# Side-chain swaps in a nanobody against a phage protein

The target, a phage protein from Enterobacterales, poses a problem of mixed chemistry. Its strands present backbone groups that can form hydrogen bonds, among aliphatic and aromatic side chains, with polar and acidic loop residues close by. A binder has to accommodate them all on one surface.

Target sequence: MATNYLQDGGTIDFTNTGKESLKAGAVVMVGDLAGVAHDDILPGMTGVLHTRGVFILPKAAEGVKQGQWLYFGGGTLSGKAEGNQKAGIAWSSAEAADAQVAVRLAE

Starting nanobody (VHH) sequence: EVQLVESGGGLVQPGGSLRLSCAASGRTSSIIFMAWYRQAPGKGRELVAGITSSGFKIYADSVKGRFTISRDNAKNTLYLQMNSLRPEDTAVYYCAAQDSRIALVISVDDGFFDYWGQGTLVTVSS

All structures and binding effects here are computed, and none is measured. Numbering runs sequentially along each chain, without an antibody scheme. Each trial makes one swap in the binder and compares it with the baseline, the best design so far.

## Trial 1: valine 108 to tyrosine

In CDR3, Val108 rests against the target's Val54, and their backbones share a hydrogen bond. How is binding affected by a swap to tyrosine?

Prediction: Very negatively. The variant cannot be placed reliably on the target, possibly because the large phenol ring disturbs the backbone pairing. The starting design remains the baseline.

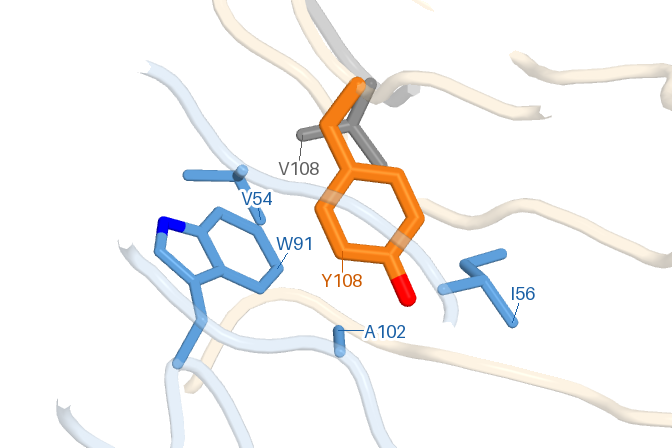
Valine 108 (gray) to tyrosine (orange), laid onto the earlier design's pose, with target Val54, Ile56, Trp91 and Ala102 in blue. Only one of the repeated predictions is pictured each time, with dashes for its possible hydrogen bonds; a bond that most other predictions lack is treated as absent in the text.

## Trial 2: threonine 52 to leucine

Thr52, in CDR2, just grazes the target's Ile56 and Gln100. Is there any binding penalty from leucine here?

Prediction: Yes, a penalty. No dependable binding arrangement emerges, so contacts cannot show why. A longer side chain without a hydroxyl may fit this spot poorly. Threonine stays.

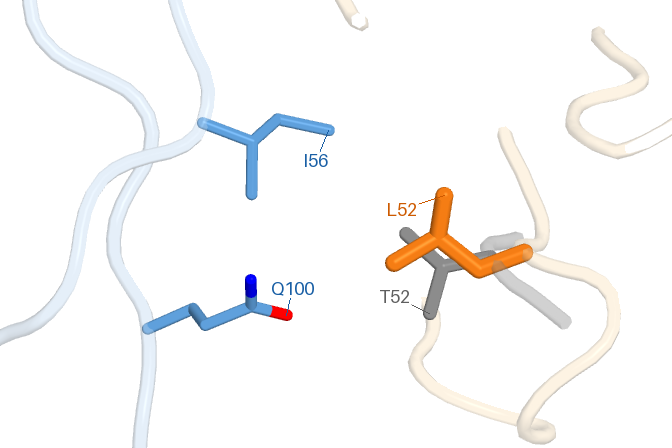
Threonine 52 to leucine, with target Ile56 and Gln100.

## Trial 3: serine 107 to leucine

Ser107 of CDR3 hydrogen-bonds to the backbone of target Val54 and lies against target Phe55. How does the leucine variant bind compared with the baseline?

Prediction: Much more weakly, and its position on the target is uncertain. Leucine's side chain cannot make serine's hydrogen bond and probably needs more room than the strand allows. Serine is kept.

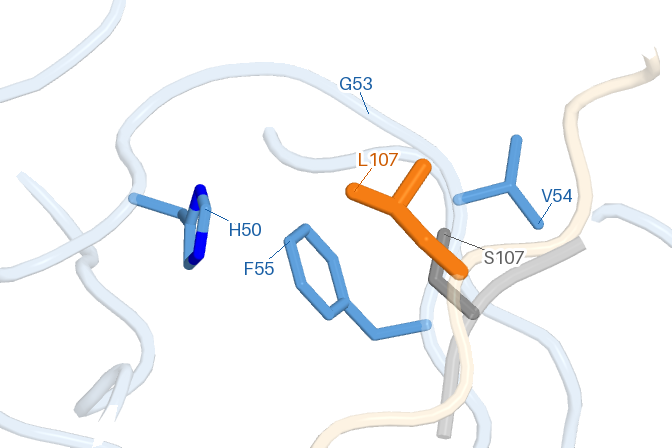
Serine 107 to leucine, with target His50, Gly53, Val54 and Phe55.

## Trial 4: phenylalanine 56 to histidine

The binder's Phe56, in CDR2, nestles among the target's Ile56, Asp98, Gln100 and Val101. Is the histidine variant a tighter or a looser binder?

Prediction: Far looser, with no trustworthy model of the complex. Histidine's ring is smaller and more polar, which suggests that this patch favors a broad nonpolar face. The swap is dropped.

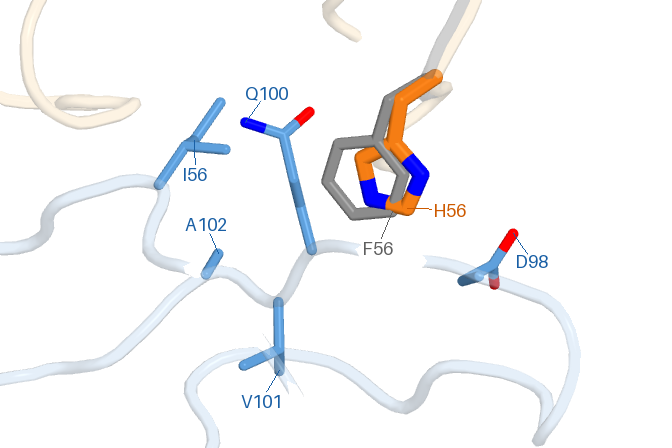
Phenylalanine 56 to histidine, laid onto the earlier pose, with target Ile56, Asp98, Gln100 and Val101.

## Trial 5: leucine 104 to proline

Leu104, in CDR3, touches the target's Ala24. What would you expect from proline in its place?

Prediction: Stronger binding. Pro104 keeps that contact and reaches target Asp39, while the binder's Thr52 settles against target Ile56. Proline restricts the backbone and may hold CDR3 in a shape that suits the site. This variant becomes the baseline.

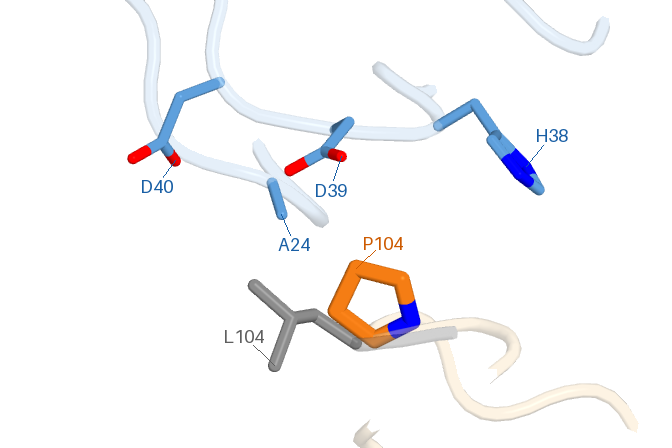
Leucine 104 to proline, with target Ala24, His38, Asp39 and Asp40.

## Trial 6: valine 105 to glutamate

In this baseline, Val105 of CDR3 leans on the target's Phe55. Is binding preserved with glutamate?

Prediction: No, it is reduced. Glu105 still meets Phe55 and hydrogen-bonds to target His38 and His50, but binder Pro104 loses target Asp39. The new bonds may not repay the cost of stripping water from a carboxylate. Valine stays.

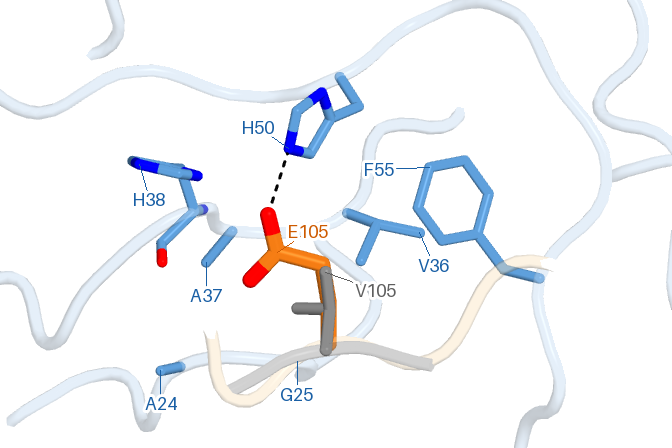
Valine 105 to glutamate, with target Gly25, His38, His50 and Phe55.

## Trial 7: phenylalanine 33 to isoleucine

Phe33, in CDR1, sits against the target's Ile56. How does isoleucine affect binding?

Prediction: Hardly at all. Ile33 only brushes Ile56, and binder Thr52 loses its contact there. Meanwhile, binder Asp61 and Asp109 meet target Gln66 and Gly53, respectively, so gains and losses may cancel. The baseline keeps phenylalanine.

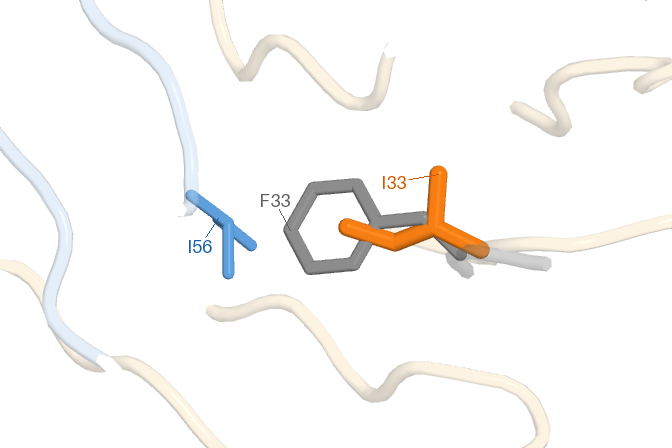
Phenylalanine 33 to isoleucine, with target Ile56.

## Trial 8: valine 108 to isoleucine

The binder's Val108 now touches target Trp91 as well as Val54, its backbone partner. Does isoleucine carry any binding penalty?

Prediction: None; it is a bonus. Ile108 keeps the same partners and backbone bond, although binder Pro104 loses target Asp39. No new contact explains the gain, but the extra carbon may fill the nonpolar space better. Ile108 joins the baseline.

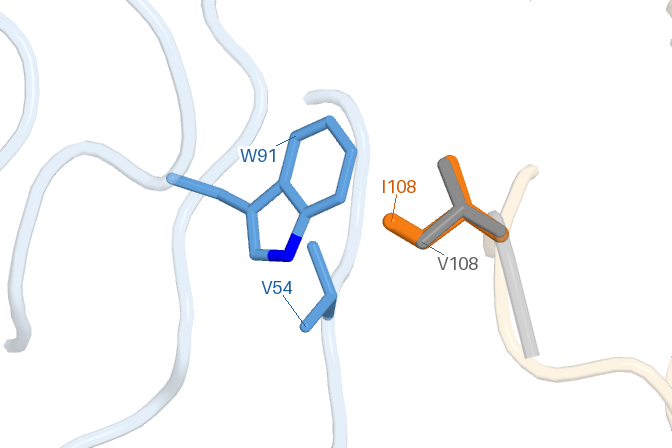
Valine 108 to isoleucine, with target Val54 and Trp91.

## Trial 9: isoleucine 58 to valine

Ile58, in CDR2, makes glancing contact with the target's Trp91, Ser92 and Ala102. How does the valine variant compare with the baseline?

Prediction: It binds more tightly. Val58 skims just Ser92 and Ala102, and binder Pro104 regains target Asp39. Trimming a carbon may let the whole nanobody seat more comfortably. Val58 is carried forward.

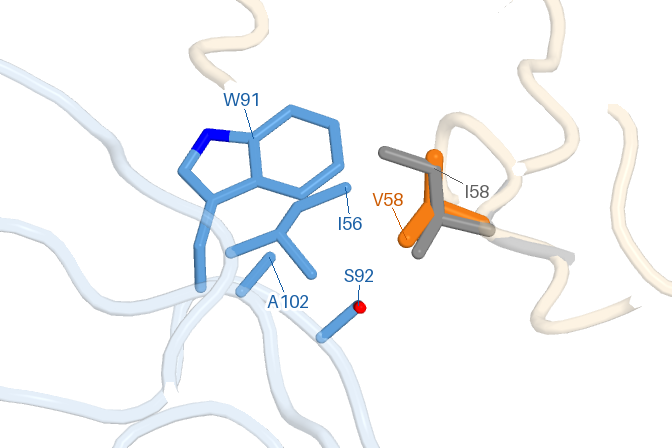
Isoleucine 58 to valine, with target Ile56, Trp91, Ser92 and Ala102.

## Trial 10: aspartate 109 to phenylalanine

Asp109 of CDR3 hydrogen-bonds to the backbone of target Val54 in this baseline. Does phenylalanine make a tighter or a looser binder?

Prediction: A much looser one, whose placement is unresolved. A phenyl ring cannot supply that hydrogen bond, and its bulk may also disturb the loop. Aspartate remains.

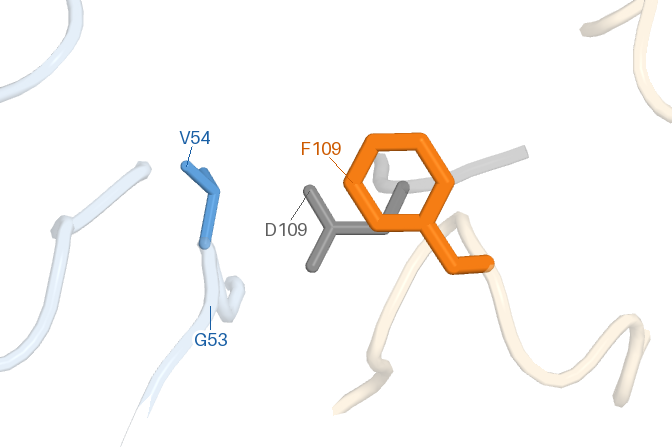
Aspartate 109 to phenylalanine, with target Gly53 and Val54.

## Trial 11: valine 58 to threonine

The binder's Val58 lies just within reach of target Ser92 and Ala102. What would you expect from threonine?

Prediction: Much weaker binding. Thr58 hydrogen-bonds to Ser92, but the binder's framework Leu47 loses target Trp91, and its Thr52 loses target Ile56. Because threonine is close to valine in shape, the hydroxyl is the likely cause, perhaps by drawing the binder out of position. Valine is retained.

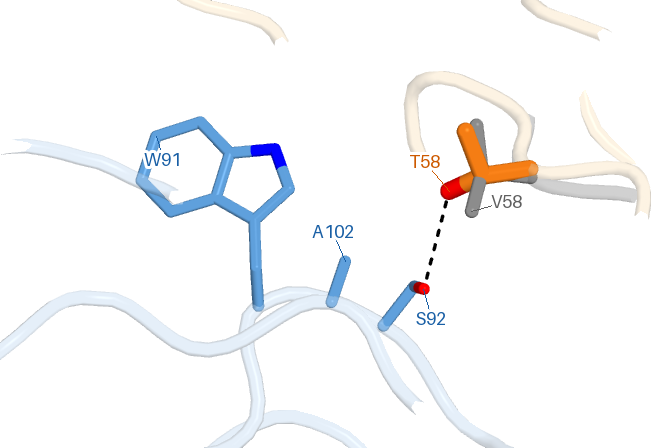
Valine 58 to threonine, with target Trp91, Ser92 and Ala102.

## Trial 12: isoleucine 108 to valine

The binder's Ile108 pairs with the backbone of target Val54 and touches both that residue and target Trp91. Is binding preserved on returning to valine, now alongside binder Val58?

Prediction: No, it falls. Val108 keeps its interactions with Val54 but misses Trp91. Valine does reach that ring in an earlier baseline, so isoleucine's advantage in both settings probably reflects a snugger fit. Isoleucine stays.

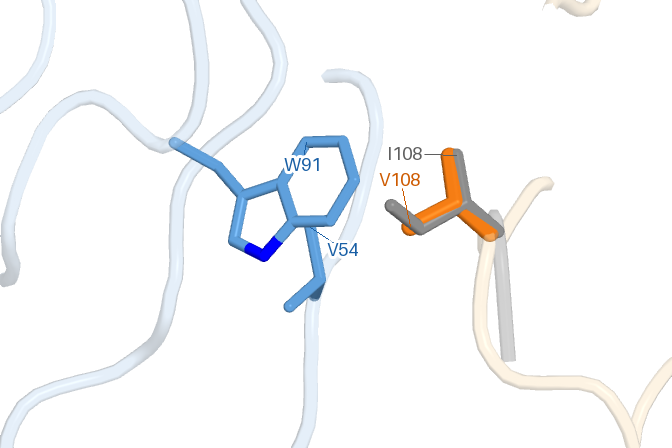
Isoleucine 108 to valine, with target Val54 and Trp91.

## Trial 13: valine 58 to tyrosine

The binder's Val58 has only faint contact with target Ser92 and Ala102. How is binding affected by tyrosine?

Prediction: Negatively, and by a wide margin. Tyr58 presses against target Trp91, Ser92 and Ala102, and binder Ile108 gains target Ile56. However, binder Leu47, Thr52 and Phe56 lose target Trp91, Ile56 and Val101, respectively. The ring seems to make its contacts at its neighbors' expense. The baseline is unchanged.

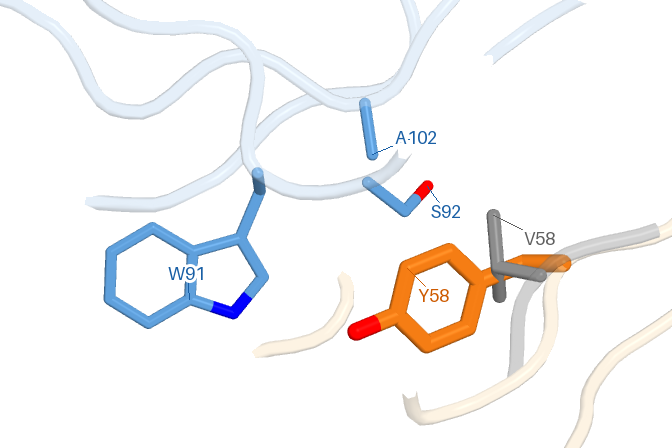
Valine 58 to tyrosine, with target Trp91, Ser92 and Ala102.

## Trial 14: serine 54 to proline

The binder's Ser54, in CDR2, lightly brushes target Gln100. Is there a binding penalty for proline?

Prediction: Yes. Pro54 stays marginal to Gln100, binder Thr52 gains a hydrogen bond to that residue, and binder Phe56 reaches target Ala94, while binder Pro104 loses target Asp39. These shifts do not clearly explain the result, though proline may strain this loop. Serine is kept.

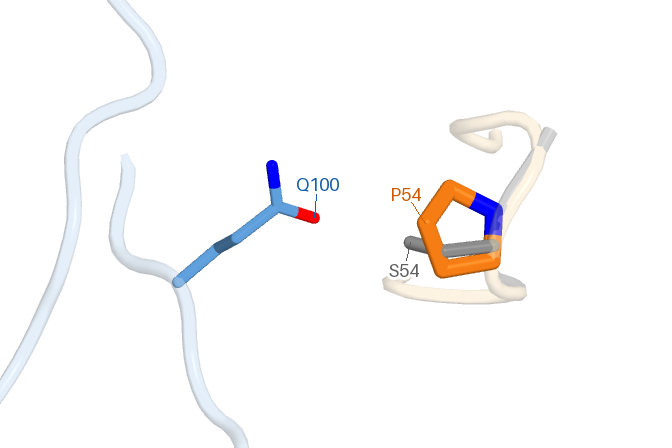
Serine 54 to proline, with target Gln100.

## Trial 15: isoleucine 108 to phenylalanine

The binder's Ile108 contacts target Val54 and Trp91, with a backbone bond to the former. How does the phenylalanine variant bind relative to the baseline?

Prediction: Far more weakly. Phe108 keeps these interactions and adds target Ile56 and Ala102. Yet binder Asp109 loses its hydrogen bond to Val54, and binder Thr52 parts from Ile56. As with tyrosine here, the ring is probably too bulky. Isoleucine remains.

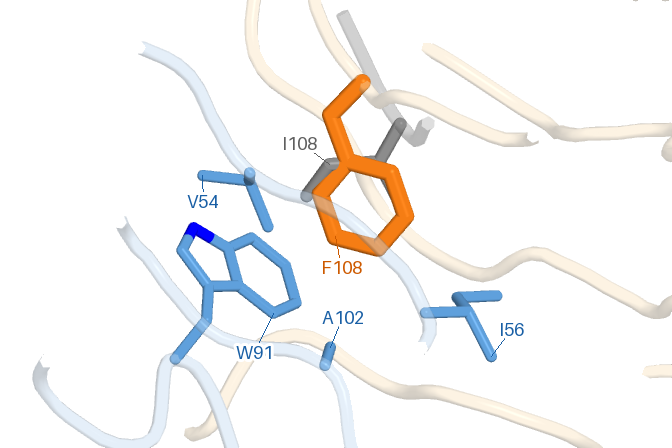
Isoleucine 108 to phenylalanine, with target Val54, Ile56, Trp91 and Ala102.

## Trial 16: isoleucine 106 to arginine

Ile106, in CDR3, lies against the target's Ile56, and their backbones are hydrogen-bonded. What would you expect from arginine?

Prediction: Much weaker binding, with no well-defined complex. Isoleucine favors an extended strand and suits a nonpolar neighbor, so a long, charged replacement plausibly upsets both pairing and packing. The swap is not kept.

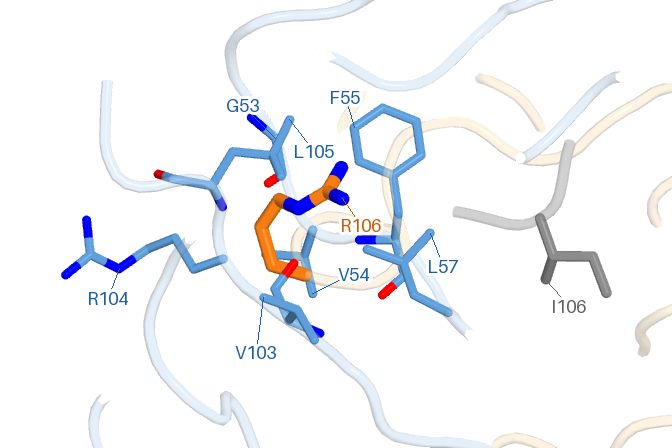
Isoleucine 106 to arginine, laid onto the earlier pose, with target Gly53, Val54, Phe55 and Leu57.

## Trial 17: aspartate 109 to glutamate

The binder's Asp109 forms a hydrogen bond with the backbone of target Val54. Is binding preserved with glutamate?

Prediction: Yes, essentially. Glu109 keeps the bond and touches target Tyr5 and Gly53, while binder Phe112 also meets Tyr5. Taken with the phenylalanine trial at 109, this suggests that the polar group matters more than its exact reach. The baseline keeps aspartate.

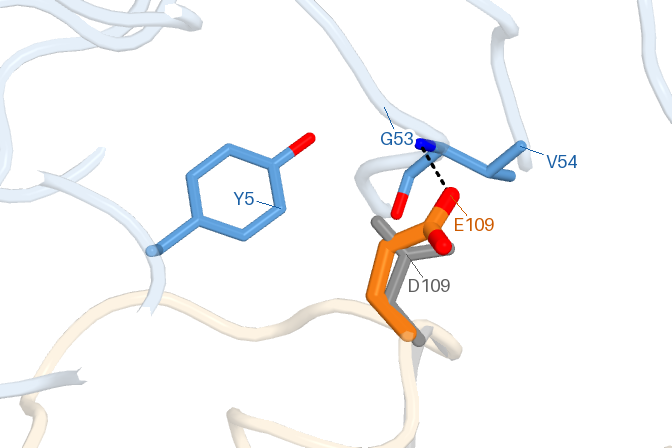
Aspartate 109 to glutamate, with target Tyr5, Gly53 and Val54.

## What does this target want from a binder?

The best design overall combines leucine 104 to proline, valine 108 to isoleucine and isoleucine 58 to valine. It is predicted to bind far better than the start, through a confidently modelled interface.

Its sequence: EVQLVESGGGLVQPGGSLRLSCAASGRTSSIIFMAWYRQAPGKGRELVAGITSSGFKVYADSVKGRFTISRDNAKNTLYLQMNSLRPEDTAVYYCAAQDSRIAPVISIDDGFFDYWGQGTLVTVSS

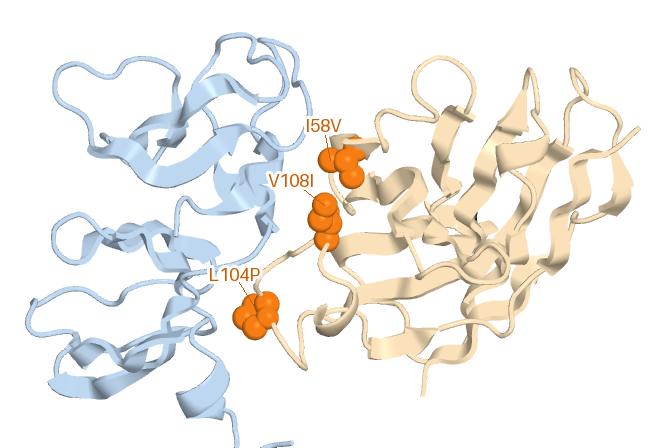
The final complex, with the target pale blue, the binder pale orange and the changed side chains Val58, Pro104 and Ile108 as orange spheres.

The predictions favor a CDR3 that runs along the target's strand, with binder Ile106 and Ile108 pairing backbones with target Ile56 and Val54 and covering them with branched, nonpolar side chains. On the binder, small, polar Ser107 and either aspartate or glutamate at 109 add hydrogen bonds to that strand, and Pro104 may steady the loop. Binder Val105 and Phe112 cover target Phe55.

Outside CDR3, the favored binder has phenylalanine at 56, small, nonpolar valine at 58, threonine at 52 and serine at 54. Its Leu47 stays against target Trp91, and its position 33 accepts phenylalanine or isoleucine.

The predictions disfavor aromatic bulk at binder positions 58, 108 and 109, leucine at 52 or 107, and proline at 54. They also disfavor the polar or charged replacements tried at 56, 58, 105 and 106. Added contacts alone are a poor guide here, since several variants gain them, lose existing ones and are predicted to bind more weakly.